# Designing a minibinder against a bacterial DUF4258 protein

The target was a bacterial protein containing a DUF4258 domain. Its binding site spanned several strands, a neighboring helix and the loops around them.

Target sequence: MSRPDRMISSEEIEAVIWNGEVIEDYPEDRRGNSCLIWGVGEGNRVLHVVCAPKVDYLAIITAYLPDPEAWSEDFKRRKP

The starting minibinder had 66 residues, forming a long opening loop and two helices.

Starting sequence: GPPPPPDADGDDEDDYYRHLNLSPAELAAALRSIARRGPRLSPSTRRRFEEEAEYNARRARELAAQ

All structures and outcomes here came from computation, and none was measured experimentally. Each step changed the best design so far, called the reference.

## Step 1: F49D/N56S

In the binder's second helix, Phe49 rested against target Cys35, Cys51 and Pro53, while Asn56 grazed target Val55 and Asp56. Once F49D/N56S was in the sequence, predicted affinity was far lower.

The variant could not be placed reliably on the target. Putting a charge into a nonpolar patch was the likely problem, though Ser56 may have contributed.

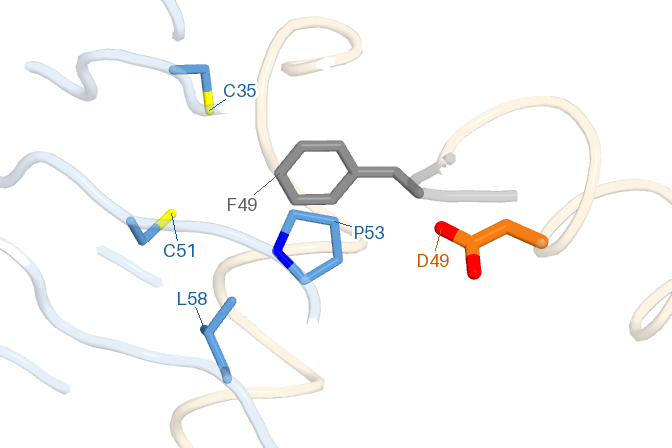
F49D laid onto the earlier pose, with the old side chain gray, the new one orange, and target Cys35, Cys51, Pro53 and Leu58 blue. Dashes in these pictures mark polar contacts in a single prediction; only those that persist from model to model count as bonds in the text.

## Step 2: D15W/R59K

Binder Asp15, in the opening loop, had no steady contact, and Arg59 in the second helix only brushed target Asp56. Next to the reference, the variant was predicted to bind about equally well, and it was not kept.

Trp15 reached target Ile61, while Lys59 remained peripheral. An extra hydrophobic contact was apparently not enough.

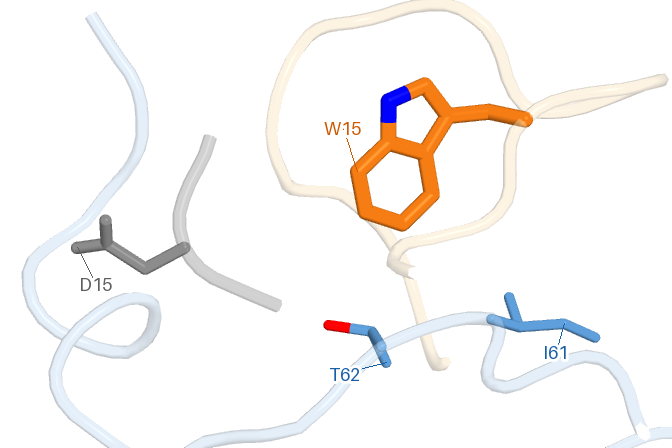
D15W near target Ile61 and Thr62, with the old binder laid onto the new pose.

## Step 3: R18M

Binder Arg18, also in the opening loop, hydrogen-bonded to target Ser10 and paired backbone to backbone with Ile60. Modelled in complex with the target, the R18M variant seemed a stronger binder and became the reference.

Met18 kept the backbone bond and settled against target Ser10, Ile13 and Ile60. Elsewhere, binder Asn56 gained a hydrogen bond to the backbone of target Val55. An uncharged, flexible side chain probably suited the isoleucines better than arginine did.

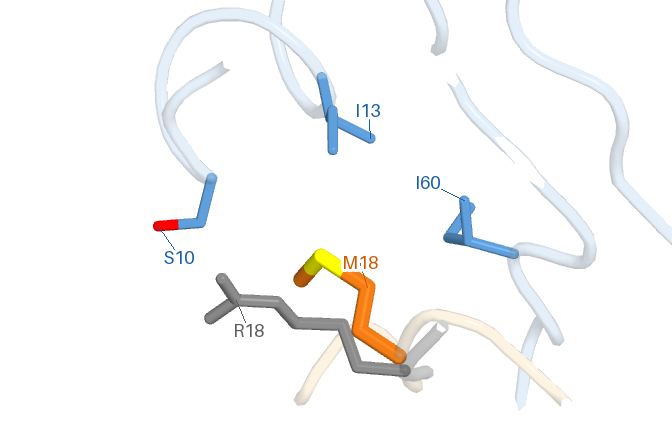
R18M beside target Ser10, Ile13 and Ile60.

## Step 4: A29G/A30K

Ala29 and Ala30, in the binder's first helix, both lay against target Trp18. With A29G/A30K, the complex was expected to form far less readily.

Lys30 still touched Trp18, but Gly29 did not, and binder Arg37 lost its hold on target Trp18 and Asn19. Glycine may have loosened the helix, or lysine may have crowded the tryptophan.

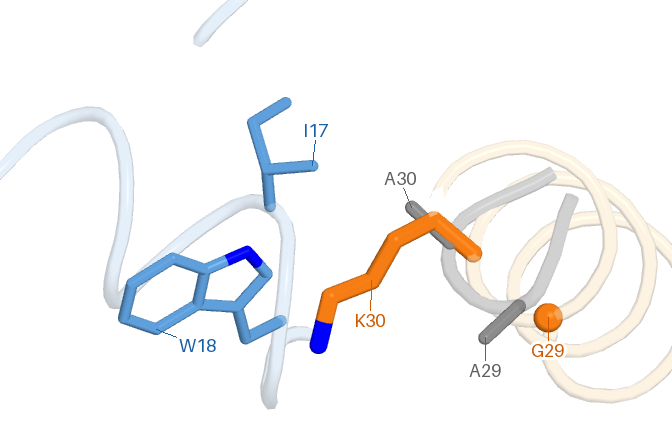
A29G/A30K beside target Ile17 and Trp18.

## Step 5: H19E/R37P

Binder His19, a loop residue, touched target Tyr57 and Ala59. Arg37, in the first helix, hydrogen-bonded to the target backbone at Ile17, Trp18 and Gly20. With both changes in place, computed affinity fell.

Glu19 still met Tyr57, but Pro37 made no lasting contact. Proline cannot donate hydrogen bonds and tends to disrupt helices, making it the likelier cause.

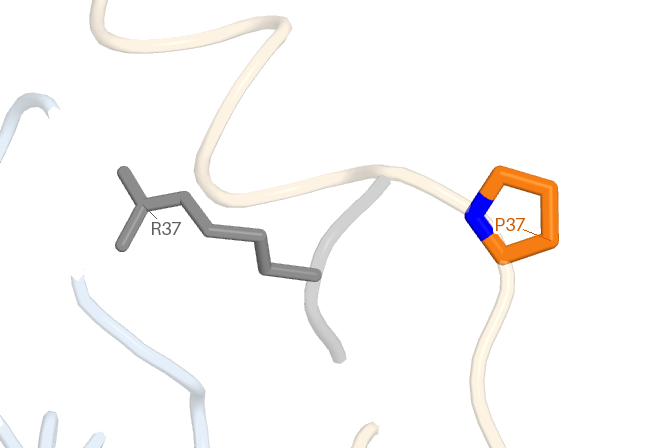
R37P, with the old binder laid onto the new pose.

## Step 6: H19Q/R48E

Binder His19 lay against target Tyr57 and Ala59, and Arg48 in the second helix against target Asn33. Predicted binding roughly matched that of the reference, which stayed.

Gln19 retained Tyr57, and Glu48 touched target Asn33 and Pro53. The tolerated charge reversal suggested that position 48 did not need to be positive.

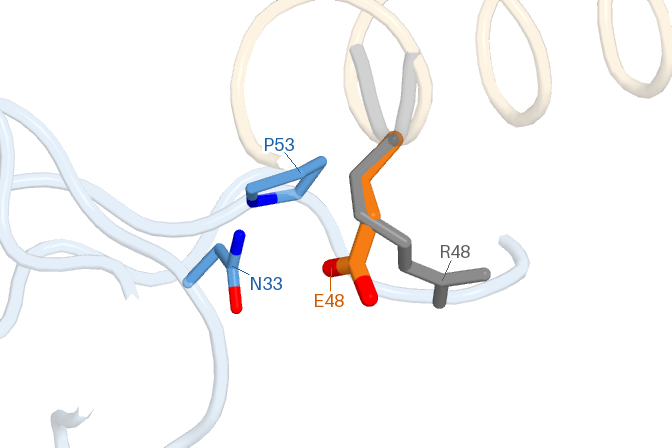
R48E beside target Asn33 and Pro53.

## Step 7: D7P/E52Y

Asp7 in the binder's opening loop formed a salt bridge with target Arg30, while Glu52 in the second helix touched target Pro53. In the modelled complex, this variant appeared to bind more strongly, and both changes were carried forward.

Tyr52 lay across target Pro53, Lys54 and Val55. Pro7 gave up the salt bridge and only skimmed target Thr62, but binder Pro3 gained contacts with target Tyr26 and Arg78. The broad ring, a stiffer loop or both could have helped.

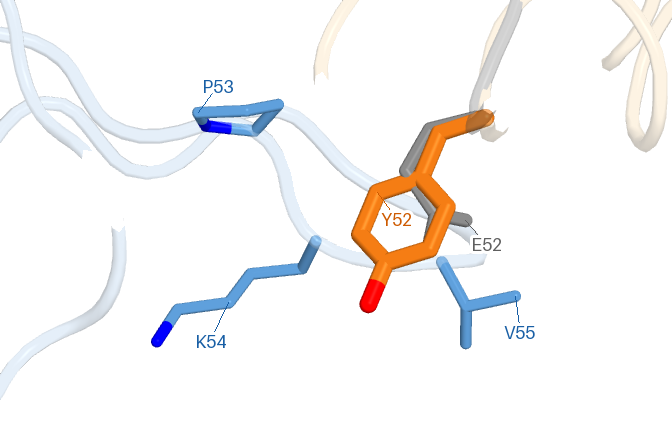
E52Y beside target Pro53, Lys54 and Val55.

## Step 8: D14Y

Binder Asp14, in the opening loop, had no consistent partner on the target. After D14Y, the complex was predicted to form about as readily, so the reference stood.

Tyr14 found no partner either, suggesting that this position contributed little to the interface.

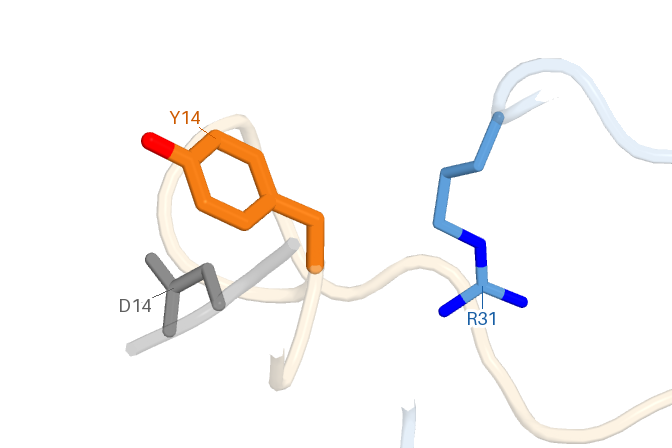
D14Y near target Arg31.

## Step 9: E26M/T45Y

Glu26 in the binder's first helix grazed target Trp18, and Thr45 in the second hydrogen-bonded to target Asp25 and Asn33. Once E26M/T45Y was introduced, predicted affinity dropped sharply.

Met26 leaned on Trp18. Tyr45 spread onto target Ser34 and Cys35 and bonded to the backbone of Asn33 and Ser34, but lost the hydrogen bond to Asp25. The ring may have been too bulky for this polar spot, although neither change was tested alone.

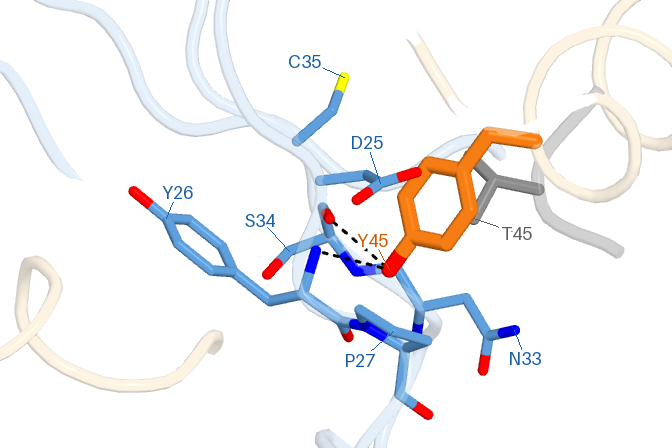
T45Y among target Asp25, Asn33, Ser34 and Cys35.

## Step 10: R48K

Binder Arg48 now rested on target Pro53. Compared with the reference, the R48K variant was expected to bind about equally well, and it was set aside.

Lys48 kept that contact. As with glutamate earlier, the side chain's carbon stem probably sufficed.

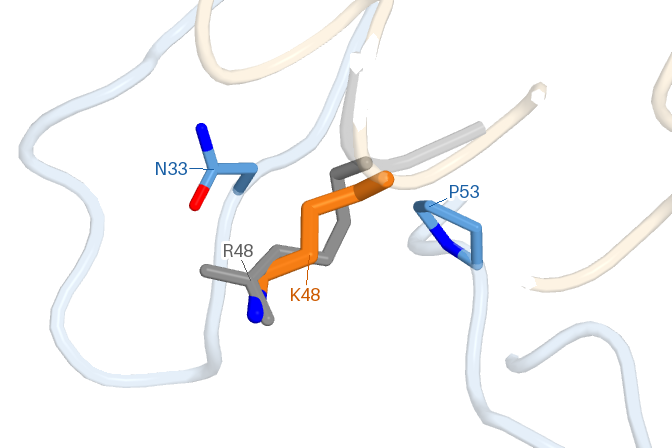
R48K beside target Asn33 and Pro53.

## Step 11: Y16F/E26Y

Binder Tyr16, in the opening loop, contacted target Ala59 and Ile61, while Glu26 hardly reached target Trp18. Modelled with the target, the variant looked like a weaker binder.

Phe16 kept its partners and added target Lys54, and Tyr26 settled against Trp18. These contacts did not explain the decline.

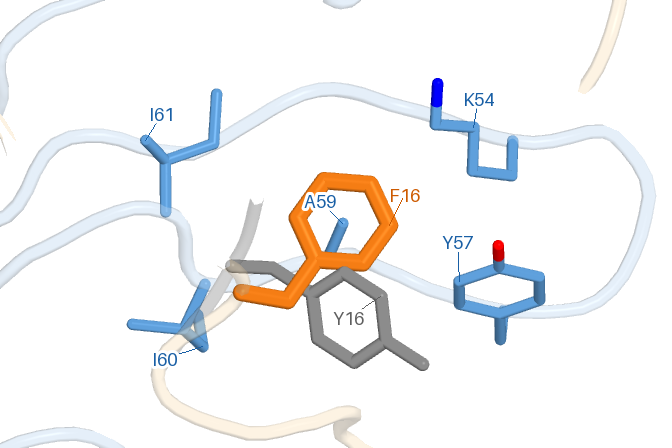
Y16F near target Lys54, Ala59 and Ile61.

## Step 12: Y52F

Binder Tyr52 covered target Pro53, Lys54 and Val55. With Y52F, the complex was computed to form about as readily, and tyrosine stayed.

Phe52 covered the same residues, suggesting that the hydroxyl was dispensable.

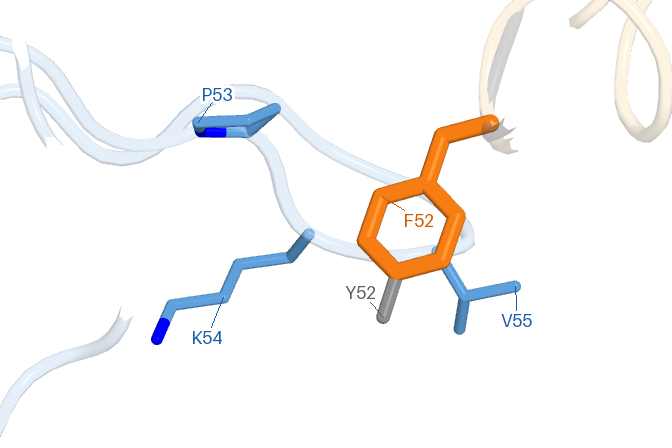
Y52F beside target Pro53, Lys54 and Val55.

## Step 13: A30Y/F49W

Binder Ala30 sat against target Trp18, and Phe49 against target Cys35 and Pro53. With A30Y/F49W in the sequence, predicted affinity was much lower.

Tyr30 touched target Ile17, Trp18 and Leu58 and bonded to the Ile17 backbone, while Trp49 kept phenylalanine's partners. Binder Tyr17 and Met18 lost some packing. Either larger ring might have pushed a close-fitting interface out of position.

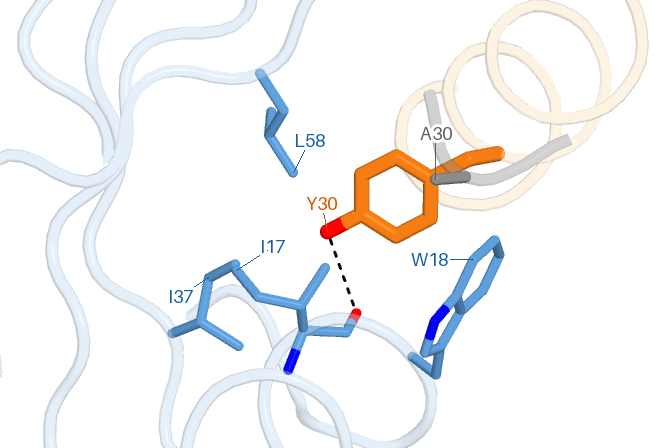
A30Y among target Ile17, Trp18, Ile37 and Leu58.

## Step 14: H19K/R40I

Binder His19 touched target Tyr57, and Arg40, in the loop between the helices, sat near the similarly charged target Arg77. Next to the reference, this variant was predicted to bind better, and it took over.

Ile40 nestled against target Val22, Ile23 and Glu24, and binder Leu41 reached target Cys35. Lys19 simply retained Tyr57. Trading charge repulsion for nonpolar packing was a plausible explanation, though a contribution from Lys19 could not be excluded.

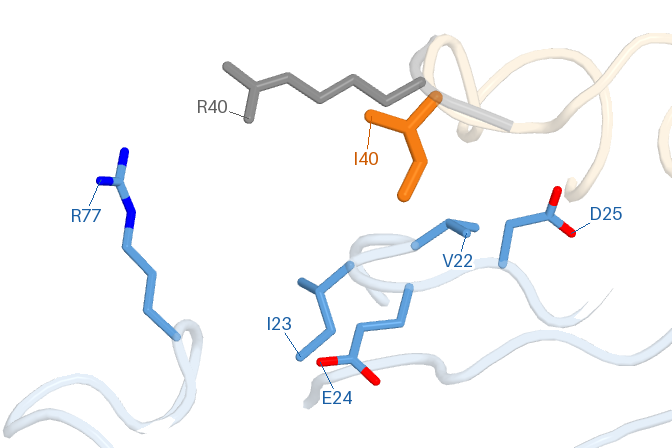
R40I near target Val22, Ile23, Glu24 and Arg77.

## Step 15: M18R/Y52E

Binder Met18 lay against target Ile60, and Tyr52 along target Pro53, Lys54 and Val55. Modelled with both starting residues restored, the variant seemed a weaker binder.

Arg18 regained its hydrogen bond to target Ser10 and added one to the Ile8 backbone, while Glu52 touched the same residues as tyrosine. Charged groups probably suited one or both surfaces less well, in line with step 3.

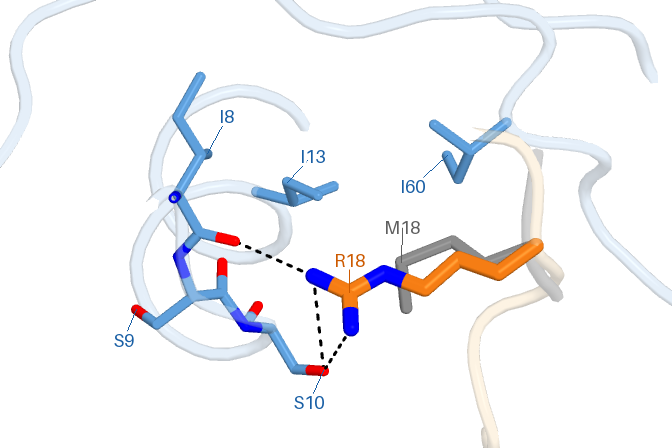
M18R near target Ile8, Ser10, Ile13 and Ile60.

## Step 16: F49D

Binder Phe49 pressed against target Cys35 and Pro53. When the binder underwent F49D alone, the complex was expected to form far less readily.

As in step 1, no reliable binding arrangement emerged. Aspartate was enough to cause this, probably because it removed the ring and brought a charge to a nonpolar surface.

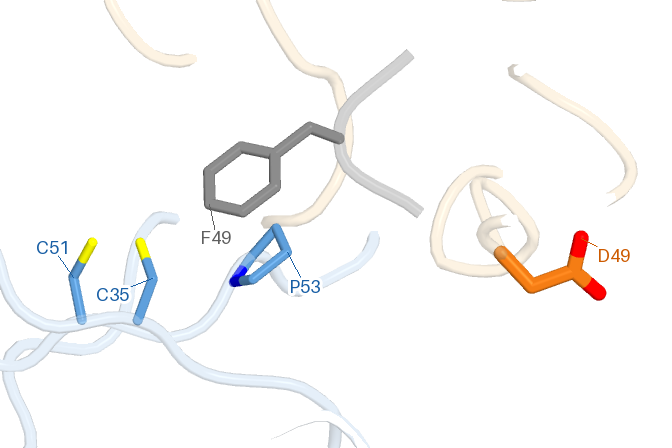
F49D laid onto the earlier pose, beside target Cys35, Cys51 and Pro53.

## The final design

The best design came from step 14 and carried D7P/R18M/H19K/R40I/E52Y. It was predicted to bind far better than the starting design, with a confidently modelled interface.

Final sequence: GPPPPPPADGDDEDDYYMKLNLSPAELAAALRSIARRGPILSPSTRRRFEEYAEYNARRARELAAQ

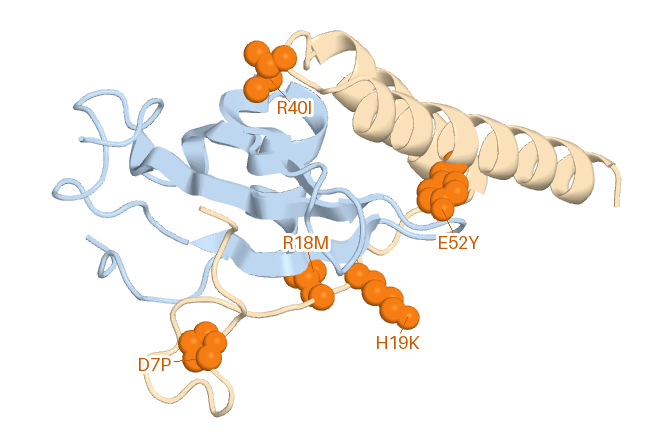
The final complex, with the target pale blue, the binder pale orange and the changed side chains as orange spheres.

## What this target wants from a binder

The predictions favored nonpolar side chains of the right size: phenylalanine at binder position 49 against target Cys35 and Pro53, and methionine at 18 against target Ile60. Paired changes also supported isoleucine at 40 along target Val22 to Glu24, and an aromatic ring at 52 over target Pro53 to Val55.

They also favored keeping alanines at binder positions 29 and 30 beside target Trp18, Arg37 bonded to the target backbone, and Thr45 bonded to target Asp25 and Asn33, though these were all tested in pairs. Binder positions 14 and 48 tolerated the replacements tried.

The clearest thing to avoid was aspartate at 49. Proline at 37, glycine at 29 and bulkier residues at 26, 30, 45 or 49 all appeared in variants with weaker predicted binding, even when they added contacts.